Designing a minibinder against a NifU domain protein

A phenylalanine set in a loop, among residues that lie mostly in helices, marks the binding site on this target, the NIF system FeS cluster assembly NifU N-terminal domain-containing protein from Ligilactobacillus saerimneri. All structures and outcomes here are computed predictions, unverified by experiment.

Target sequence: MGLASLNNLYREIVLEHAQYPQNKGSLPKATHEQTLHNPTCGDTITVQLQIQDNKVIQACFSGQGCSISQASASILTEVVQGHSVDDCRHMVTAFSDLVIGQEIEPADEQLLGDAAILGSVAQFPTRIKCATLAWKALYQAIGATEEGR

Starting binder, 64 residues: SIRERDIRVFSGAFFILDTPEPDDEDKEEVRRVLDELYERYKRMGDEELLREFREFYDEVKRLL

Co-folded model of the target and the binder:
């Protein structure tokens, strides 16, 4: 795939998620929830998860923010569905490394799916916090650093 | 790879500039990053990659 085709694909994915977000709304069956607020830019994101048998059955997000934070949250809810809680913790770690400009393994990039596109913000530090807000909320909602889940 | 990392730089620039109201700091950051990348392509001497980069650069300039 040429550079122009790949760039157009990435732009379309991010813009579509910003304007027509996936899973935006309330999750009545939520078992896990976390709201985080970025006081610098005023973004507020709530992540809700239905976790059953250690697996994310459904994820939703709500709140307000810039296009990047909305797209990031929308993509998050799409990529975590069907994954175990441990996979989700790994995704958050890999995503965090990616958006600060560190290389990640190809397998982790595949696990992140469309979320890996947000690694594009690494060269633009003013926007890294926008990209990470929903992922921080996810990490707190599922409980950091627990074994045996 | 270097090529995948470079396309992410362009995608990031477009994400920022496609927001409704990028400020002057956003625009200067984008300009600086892309100018550095353009100079790197010139040093590499890959004429096809340089031509493809110029197309992206010209499009970004229209948004600045």
């Amino acid at each position: 795939m040429g550079l122009a085709s790949l760039n157009n694909l990435y732009r379309e994915i991010v813009l579509e998620h910003a304007q027509y977000p996936q899973n935006k709304g309330s999750l009545p069956k939520a078992t896990h929830e976390q709201t985080l607020h970025n006081p610098t830019c005023g973004d507020t994101i709530t992540v809700q998860l239905q976790i059953q048998d250690n697996k994310v059955i459904q994820a939703c997000f709500s709140g307000q923010g810039c296009s990047i934070s909305q797209a990031s949250a929308s993509i998050l809810t799409e990529v975590v569905q069907g994954h175990s809680v441990d996979d989700c913790r790994h995704m958050v770690t890999a995503f965090s490394d990616l958006v600060i400009g560190q290389e990640i393994e190809p397998a982790d990039e595949q696990l992140l799916g469309d979320a890996a596109i947000l690694g594009s913000v690494a060269q633009f530090p003013t926007r890294i916090k926008c990209a990470t807000l929903a992922w921080k909320a996810l990490y707190q909602a599922i409980g950091a650093t627990e074994e045996g889940r | 790879s270097i090529r995948e990392r470079d396309i992410r730089v362009f995608s990031g620039a477009f994400f920022i500039l496609d927001t409704p109201e990028p400020d002057d700091e956003d625009k200067e950051e984008v300009r600086r990053v892309l100018d550095e990348l353009y100079e790197r392509y010139k040093r590499m001497g890959d004429e096809e990659l340089l031509r493809e980069f110029r197309e992206f650069y010209d499009e970004v300039k229209r948004l600045l």

Every swap is made in the binder. Each mutant is built from and compared with the template, the best design so far. The first template is the starting binder, which has no reliable placement on the target.

Problem: Is predicted binding worse or better with Ser11Thr, Phe15Ile and Asp23Thr?

Solution: Better, and this mutant becomes the template. The binder now settles into place. In its first helix, Thr11 hydrogen-bonds to target Asn7 and rests against Tyr10 and Ser120, while Ile15 meets the target's nonpolar Val14 and Ile68. Binder loop residue Thr23 only grazes target Arg127. The helix swaps look most relevant, but neither is tested alone.

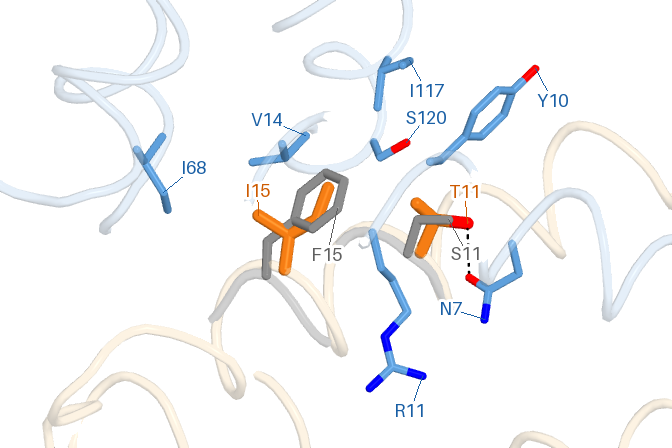
Phe15Ile and Ser11Thr, old side chains gray and new ones orange, with target residues including Asn7, Tyr10, Val14 and Ile68 in blue. In every panel, a dashed line is a polar contact in that particular model; a bond that most other predictions lack is treated as absent in the text.

Problem: Do Arg8Tyr, Ala13Val and Val33Leu compromise binding?

Solution: Yes, predicted binding suffers, and the placement becomes uncertain. In the template, first-helix Arg8 forms a salt bridge with target Glu109 and a hydrogen bond to the backbone of target Ala116. Binder Ala13 and second-helix Val33 adjoin target Phe124. Lost charge or crowding of that ring could be responsible.

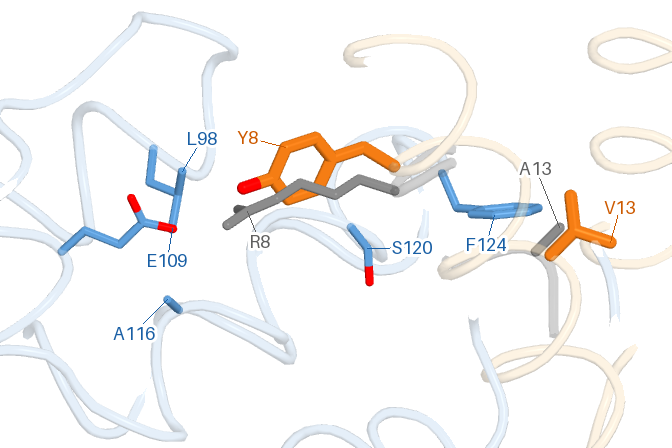
Arg8Tyr and Ala13Val with target Glu109, Ala116 and Phe124.

Problem: Suppose Arg8Glu and Asp26Asn are introduced. What happens to binding?

Solution: It probably weakens, with no dependable bound arrangement. Binder Asp26, in the second helix, pairs with target Arg127 and hydrogen-bonds to Thr126. Neutralizing it while reversing the charge at position 8 plausibly disrupts the salt bridges at both sites.

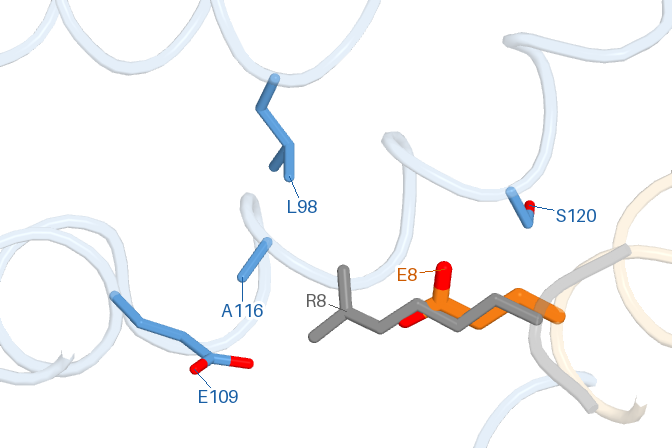
Arg8Glu with target Glu109, Ala116 and Ser120.

Problem: Is the mutant with Arg3Glu, Arg8Lys and Ile16Gly predicted to bind more strongly?

Solution: No, it appears to bind far more weakly and cannot be placed reliably. Binder Arg3 has no lasting contact to lose, but Ile16 lies against target Phe124 and Arg127. Glycine removes that nonpolar surface and may loosen the first helix, while lysine at position 8 keeps the charge with less reach.

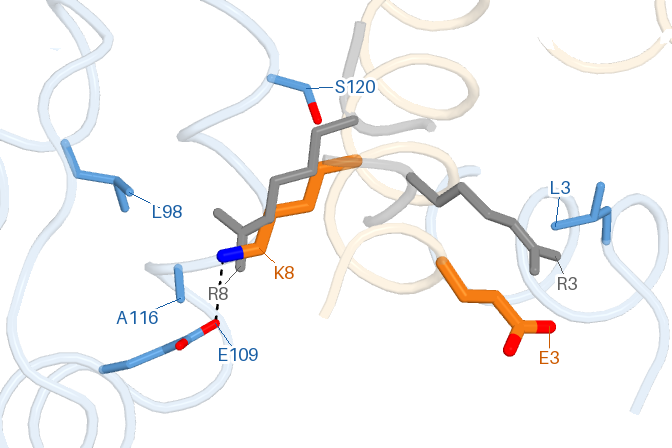
Arg8Lys and Arg3Glu with target Leu3, Glu109 and Ser120.

Problem: What is the verdict on Thr11Phe, Phe14Leu, Ile15Phe and Asp18Glu: tighter, looser or the same?

Solution: Looser, by prediction, with no clear docking. All these positions face the target from the first helix, where Phe14 touches target Asn7 and Arg11, and Asp18 pairs with that arginine. Rings at binder positions 11 and 15 may be too bulky, and the threonine's hydrogen-bonding hydroxyl is gone.

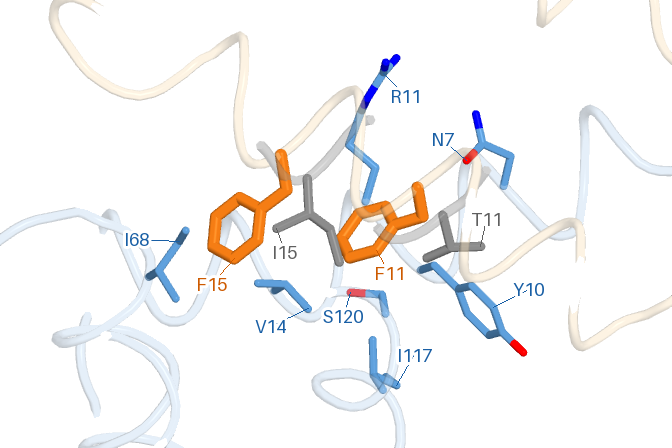
Thr11Phe and Ile15Phe with target Asn7, Tyr10, Val14 and Ile68.

Problem: Is predicted binding worse or better with Arg5Gln and Phe14Leu?

Solution: Neither; it is about unchanged, and the template stays. Binder Leu14 covers target Asn7 and Arg11 as phenylalanine does, so the ring seems dispensable. First-helix Gln5 gives up a salt bridge to target Glu103. Elsewhere, binder Ala13 closes on target Phe124, while binder Phe56 leaves target Asn7.

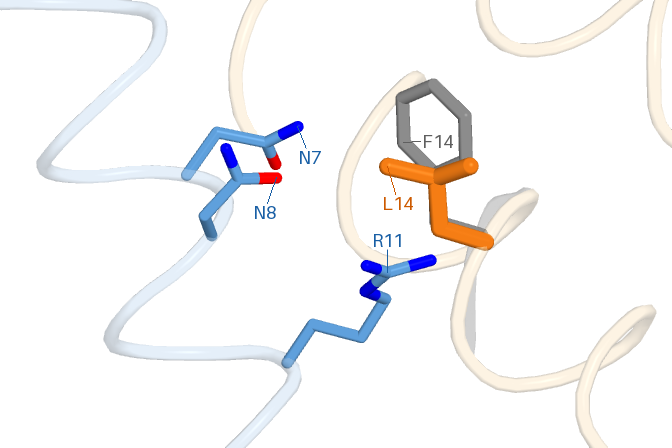
Phe14Leu with target Asn7, Asn8 and Arg11.

Problem: Do Arg8Glu and Glu25Pro compromise binding?

Solution: Yes, modelled binding is weaker and the position unresolved. Binder Glu25 normally leans on target Thr126. Proline may disturb the second helix there, and binder Glu8 again brings a negative charge toward target Glu109.

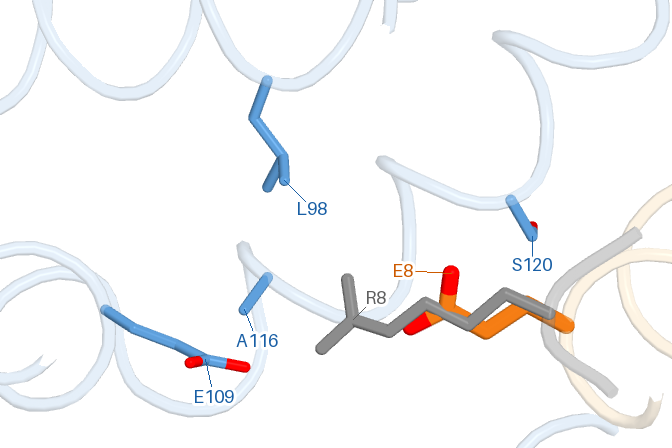
Arg8Glu with target Leu98, Glu109 and Ser120.

Problem: Suppose the binder receives Thr11Ile and Ile15Phe. What happens?

Solution: Binding probably weakens, and no trustworthy complex emerges. Isoleucine is branched like threonine but cannot hydrogen-bond to target Asn7 through its side chain, and phenylalanine may fit poorly against target Val14 and Ile68. Either swap could be to blame.

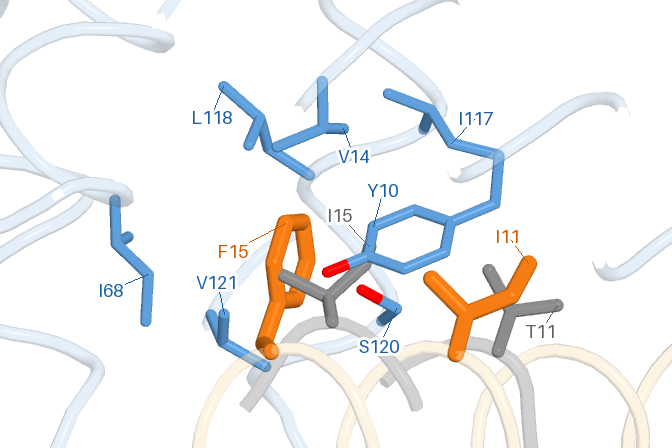
Ile15Phe and Thr11Ile with target Tyr10, Val14, Ile68 and Ser120.

Problem: Is the mutant with Phe10His, Ala13Ile and Val33Ile predicted to bind more strongly?

Solution: No, it appears weaker, with its placement in doubt. Binder Phe10 merely skims target Asn7. Positions 13 and 33 again change together beside target Phe124, suggesting that the space around this ring is sensitive to size and shape.

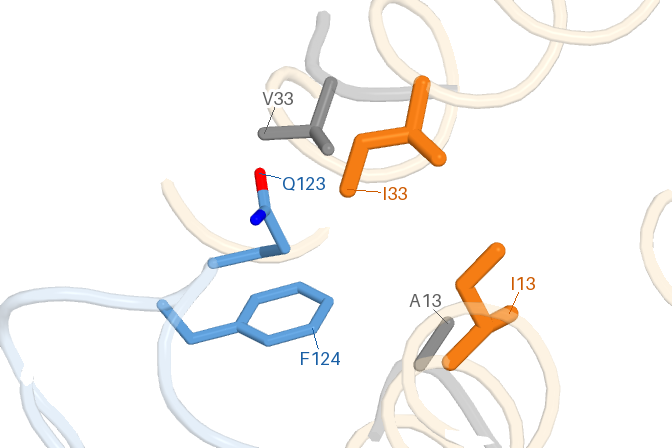
Val33Ile and Ala13Ile with target Gln123 and Phe124.

Problem: What is the verdict on Asp18Gln: tighter, looser or the same?

Solution: Tighter, in the model, and this mutant becomes the template. Binder position 18 loses its salt bridge to target Arg11 but stays against Leu15, and binder Ile15 gains contact with that arginine. The neutral amide may let the arginine settle more favorably against the helix. A salt bridge is not automatically the best option.

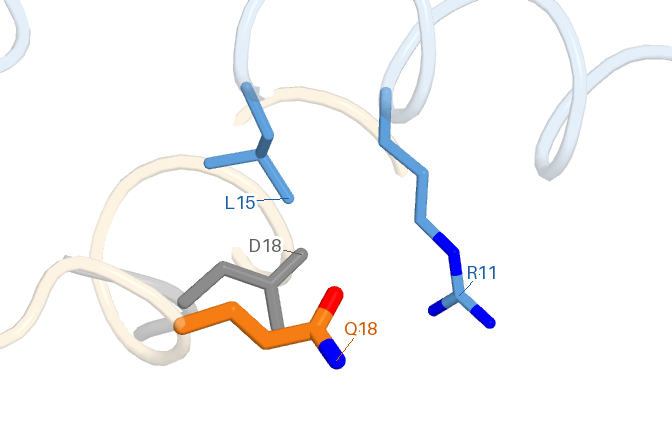
Asp18Gln with target Arg11 and Leu15.

Problem: Does Arg8Glu alone compromise binding?

Solution: Yes, predicted binding is weaker. The binder stays docked, but the salt bridge to target Glu109 disappears and the new glutamate only brushes target Ser120. This isolates a cost at position 8, probably from exchanging attraction for repulsion.

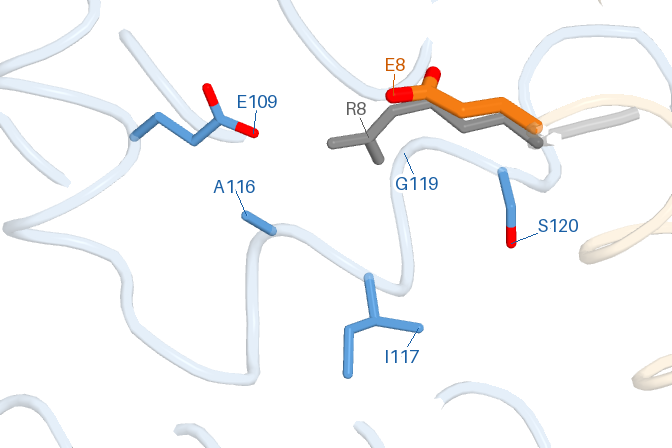
Arg8Glu with target Glu109, Gly119 and Ser120.

Problem: Suppose Val9Gly and Asp26Asn are introduced. What happens to binding?

Solution: It probably weakens greatly, leaving no settled position. Binder Val9 has only glancing contact with target Gln123 and Phe124, so glycine may do harm by destabilizing the first helix. Binder Asn26 also lacks the charge to pair with target Arg127.

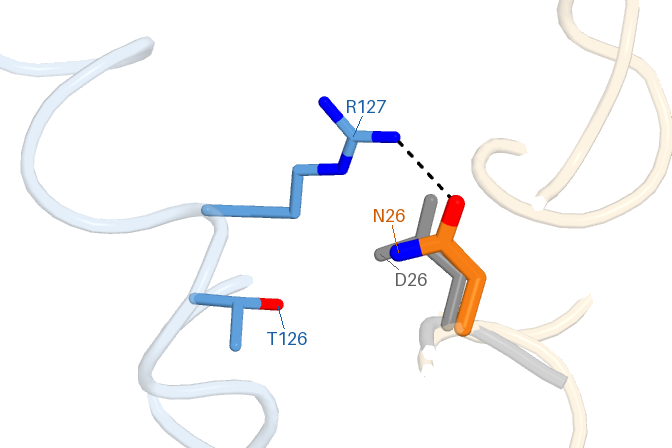
Asp26Asn with target Thr126 and Arg127.

Problem: Is the mutant with Arg3Val, Arg5Asn, Arg8Glu and Glu21Thr predicted to bind more strongly?

Solution: No, it appears far weaker and has no reliable placement. The loss exceeds that from Arg8Glu alone, so the other swaps probably contribute. Binder Arg3 and Arg5 make little or no contact in this template, whereas loop residue Glu21 hydrogen-bonds to the backbone of target Ser67, perhaps beyond threonine's reach.

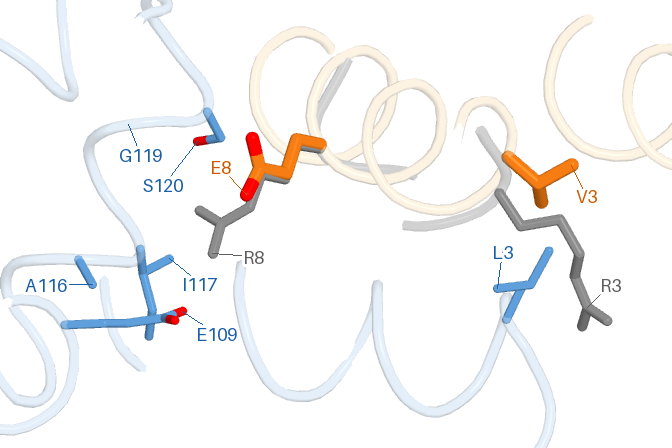
Arg8Glu and Arg3Val with target Leu3, Glu109 and Ser120.

Problem: What is the verdict on Thr11Met, Gly12Ala, Ile15Phe and Asp26Asn: tighter, looser or the same?

Solution: Much looser, by prediction, with no convincing complex. Binder Gly12 lies close to target Ser120 and Phe124, so enlarging it along with positions 11 and 15 may overfill the interface. The hydroxyl facing target Asn7 and the charge facing target Arg127 also vanish.

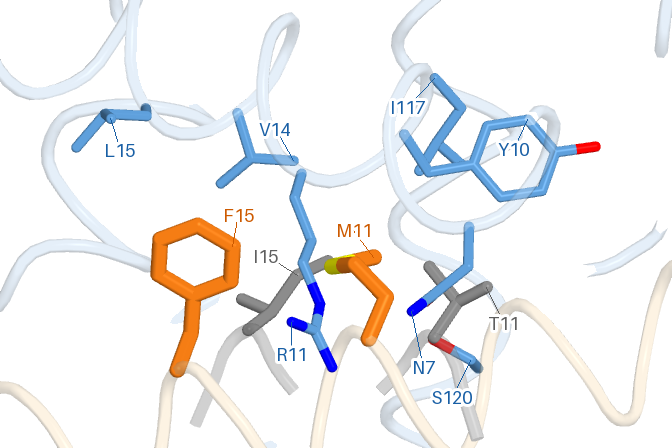
Thr11Met and Ile15Phe with target Asn7, Tyr10, Arg11 and Val14.

Problem: Is predicted binding worse or better with Arg8Tyr and Glu29Thr?

Solution: Worse. Binder Tyr8 lies against target Tyr10 and Ser120, but offers target Glu109 a hydrogen bond in place of a salt bridge. Second-helix Thr29 still touches target Phe124 but lacks glutamate's hydrogen bond to Thr126. The added packing apparently fails to repay these polar losses.

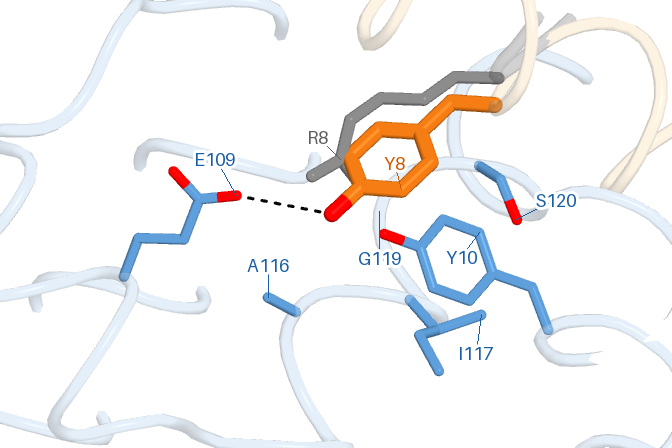
Arg8Tyr with target Tyr10, Glu109 and Ser120.

Problem: Do Ile7Val, Val9Ser, Phe14Leu and Glu25Gln compromise binding?

Solution: They don't; predicted binding strengthens, and all four enter the template. Binder Val7 and Leu14 keep contact with target Leu3 and Arg11 respectively, but both leave target Asn7. Binder Ser9 remains peripheral, and Gln25 eases away from target Thr126. These contacts do not explain the gain, though a new hydrogen bond from binder Gln18 to target Arg11 may help.

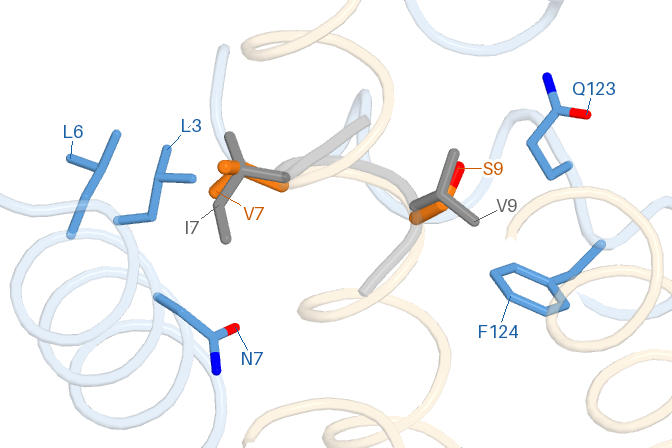
Ile7Val and Val9Ser with target Leu3, Asn7, Gln123 and Phe124.

Problem: Suppose the binder receives Pro22Lys and Phe56Met. What happens?

Solution: Binding likely improves, and both swaps are kept. In the third helix, Phe56 touches only target Leu3, whereas flexible Met56 also reaches Ala4 and Asn7. In the binder's loop, Lys22 grazes target Arg127 where proline has no steady contact, and neighboring Glu21 now meets target Cys66 and hydrogen-bonds to Ser67. Either region could supply the benefit.

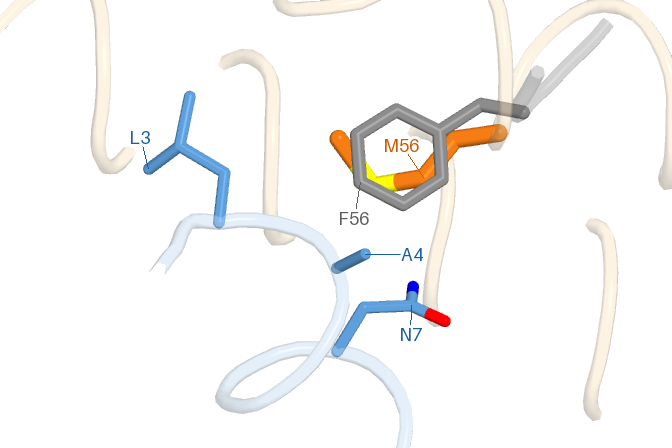
Phe56Met with target Leu3, Ala4 and Asn7.

This last mutant is the best overall, predicted to bind far better than the start, with a confidently modelled interface. It carries Ile7Val, Val9Ser, Ser11Thr, Phe14Leu, Phe15Ile, Asp18Gln, Pro22Lys, Asp23Thr, Glu25Gln and Phe56Met.

Final sequence: SIRERDVRSFTGALIILQTPEKTDQDKEEVRRVLDELYERYKRMGDEELLREFREMYDEVKRLL

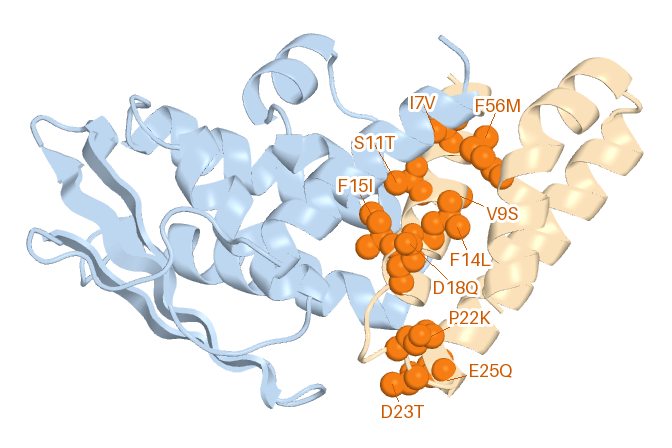
The final complex, target pale blue and binder pale orange, with side chains that differ from the start as orange spheres.

The predictions favor a first helix with modestly sized side chains facing the target: Val7 against target Leu3 and Leu6, Thr11 hydrogen-bonding to target Asn7, Ile15 against target Val14 and Ile68, and neutral Gln18 beside target Arg11. Flexible, nonpolar Met56 extends this surface from the third helix. Around target Phe124, the favored design places nonpolar Ala13, Ile16, Val30 and Val33.

Polar contacts complete the modelled site, with binder Glu21 at target Ser67, Asp26 at target Arg127 and Glu29 at target Thr126. Arginine is preferred at binder position 8, where it pairs with target Glu109 in earlier templates, although in the final model it rests on target Gly119 and Ser120.

The clearest thing to avoid is glutamate at position 8. On the less certain evidence of combined swaps, the predictions also disfavor larger side chains at binder positions 11, 13 and 15, glycine at 9 or 16, and loss of the negative charge at 26.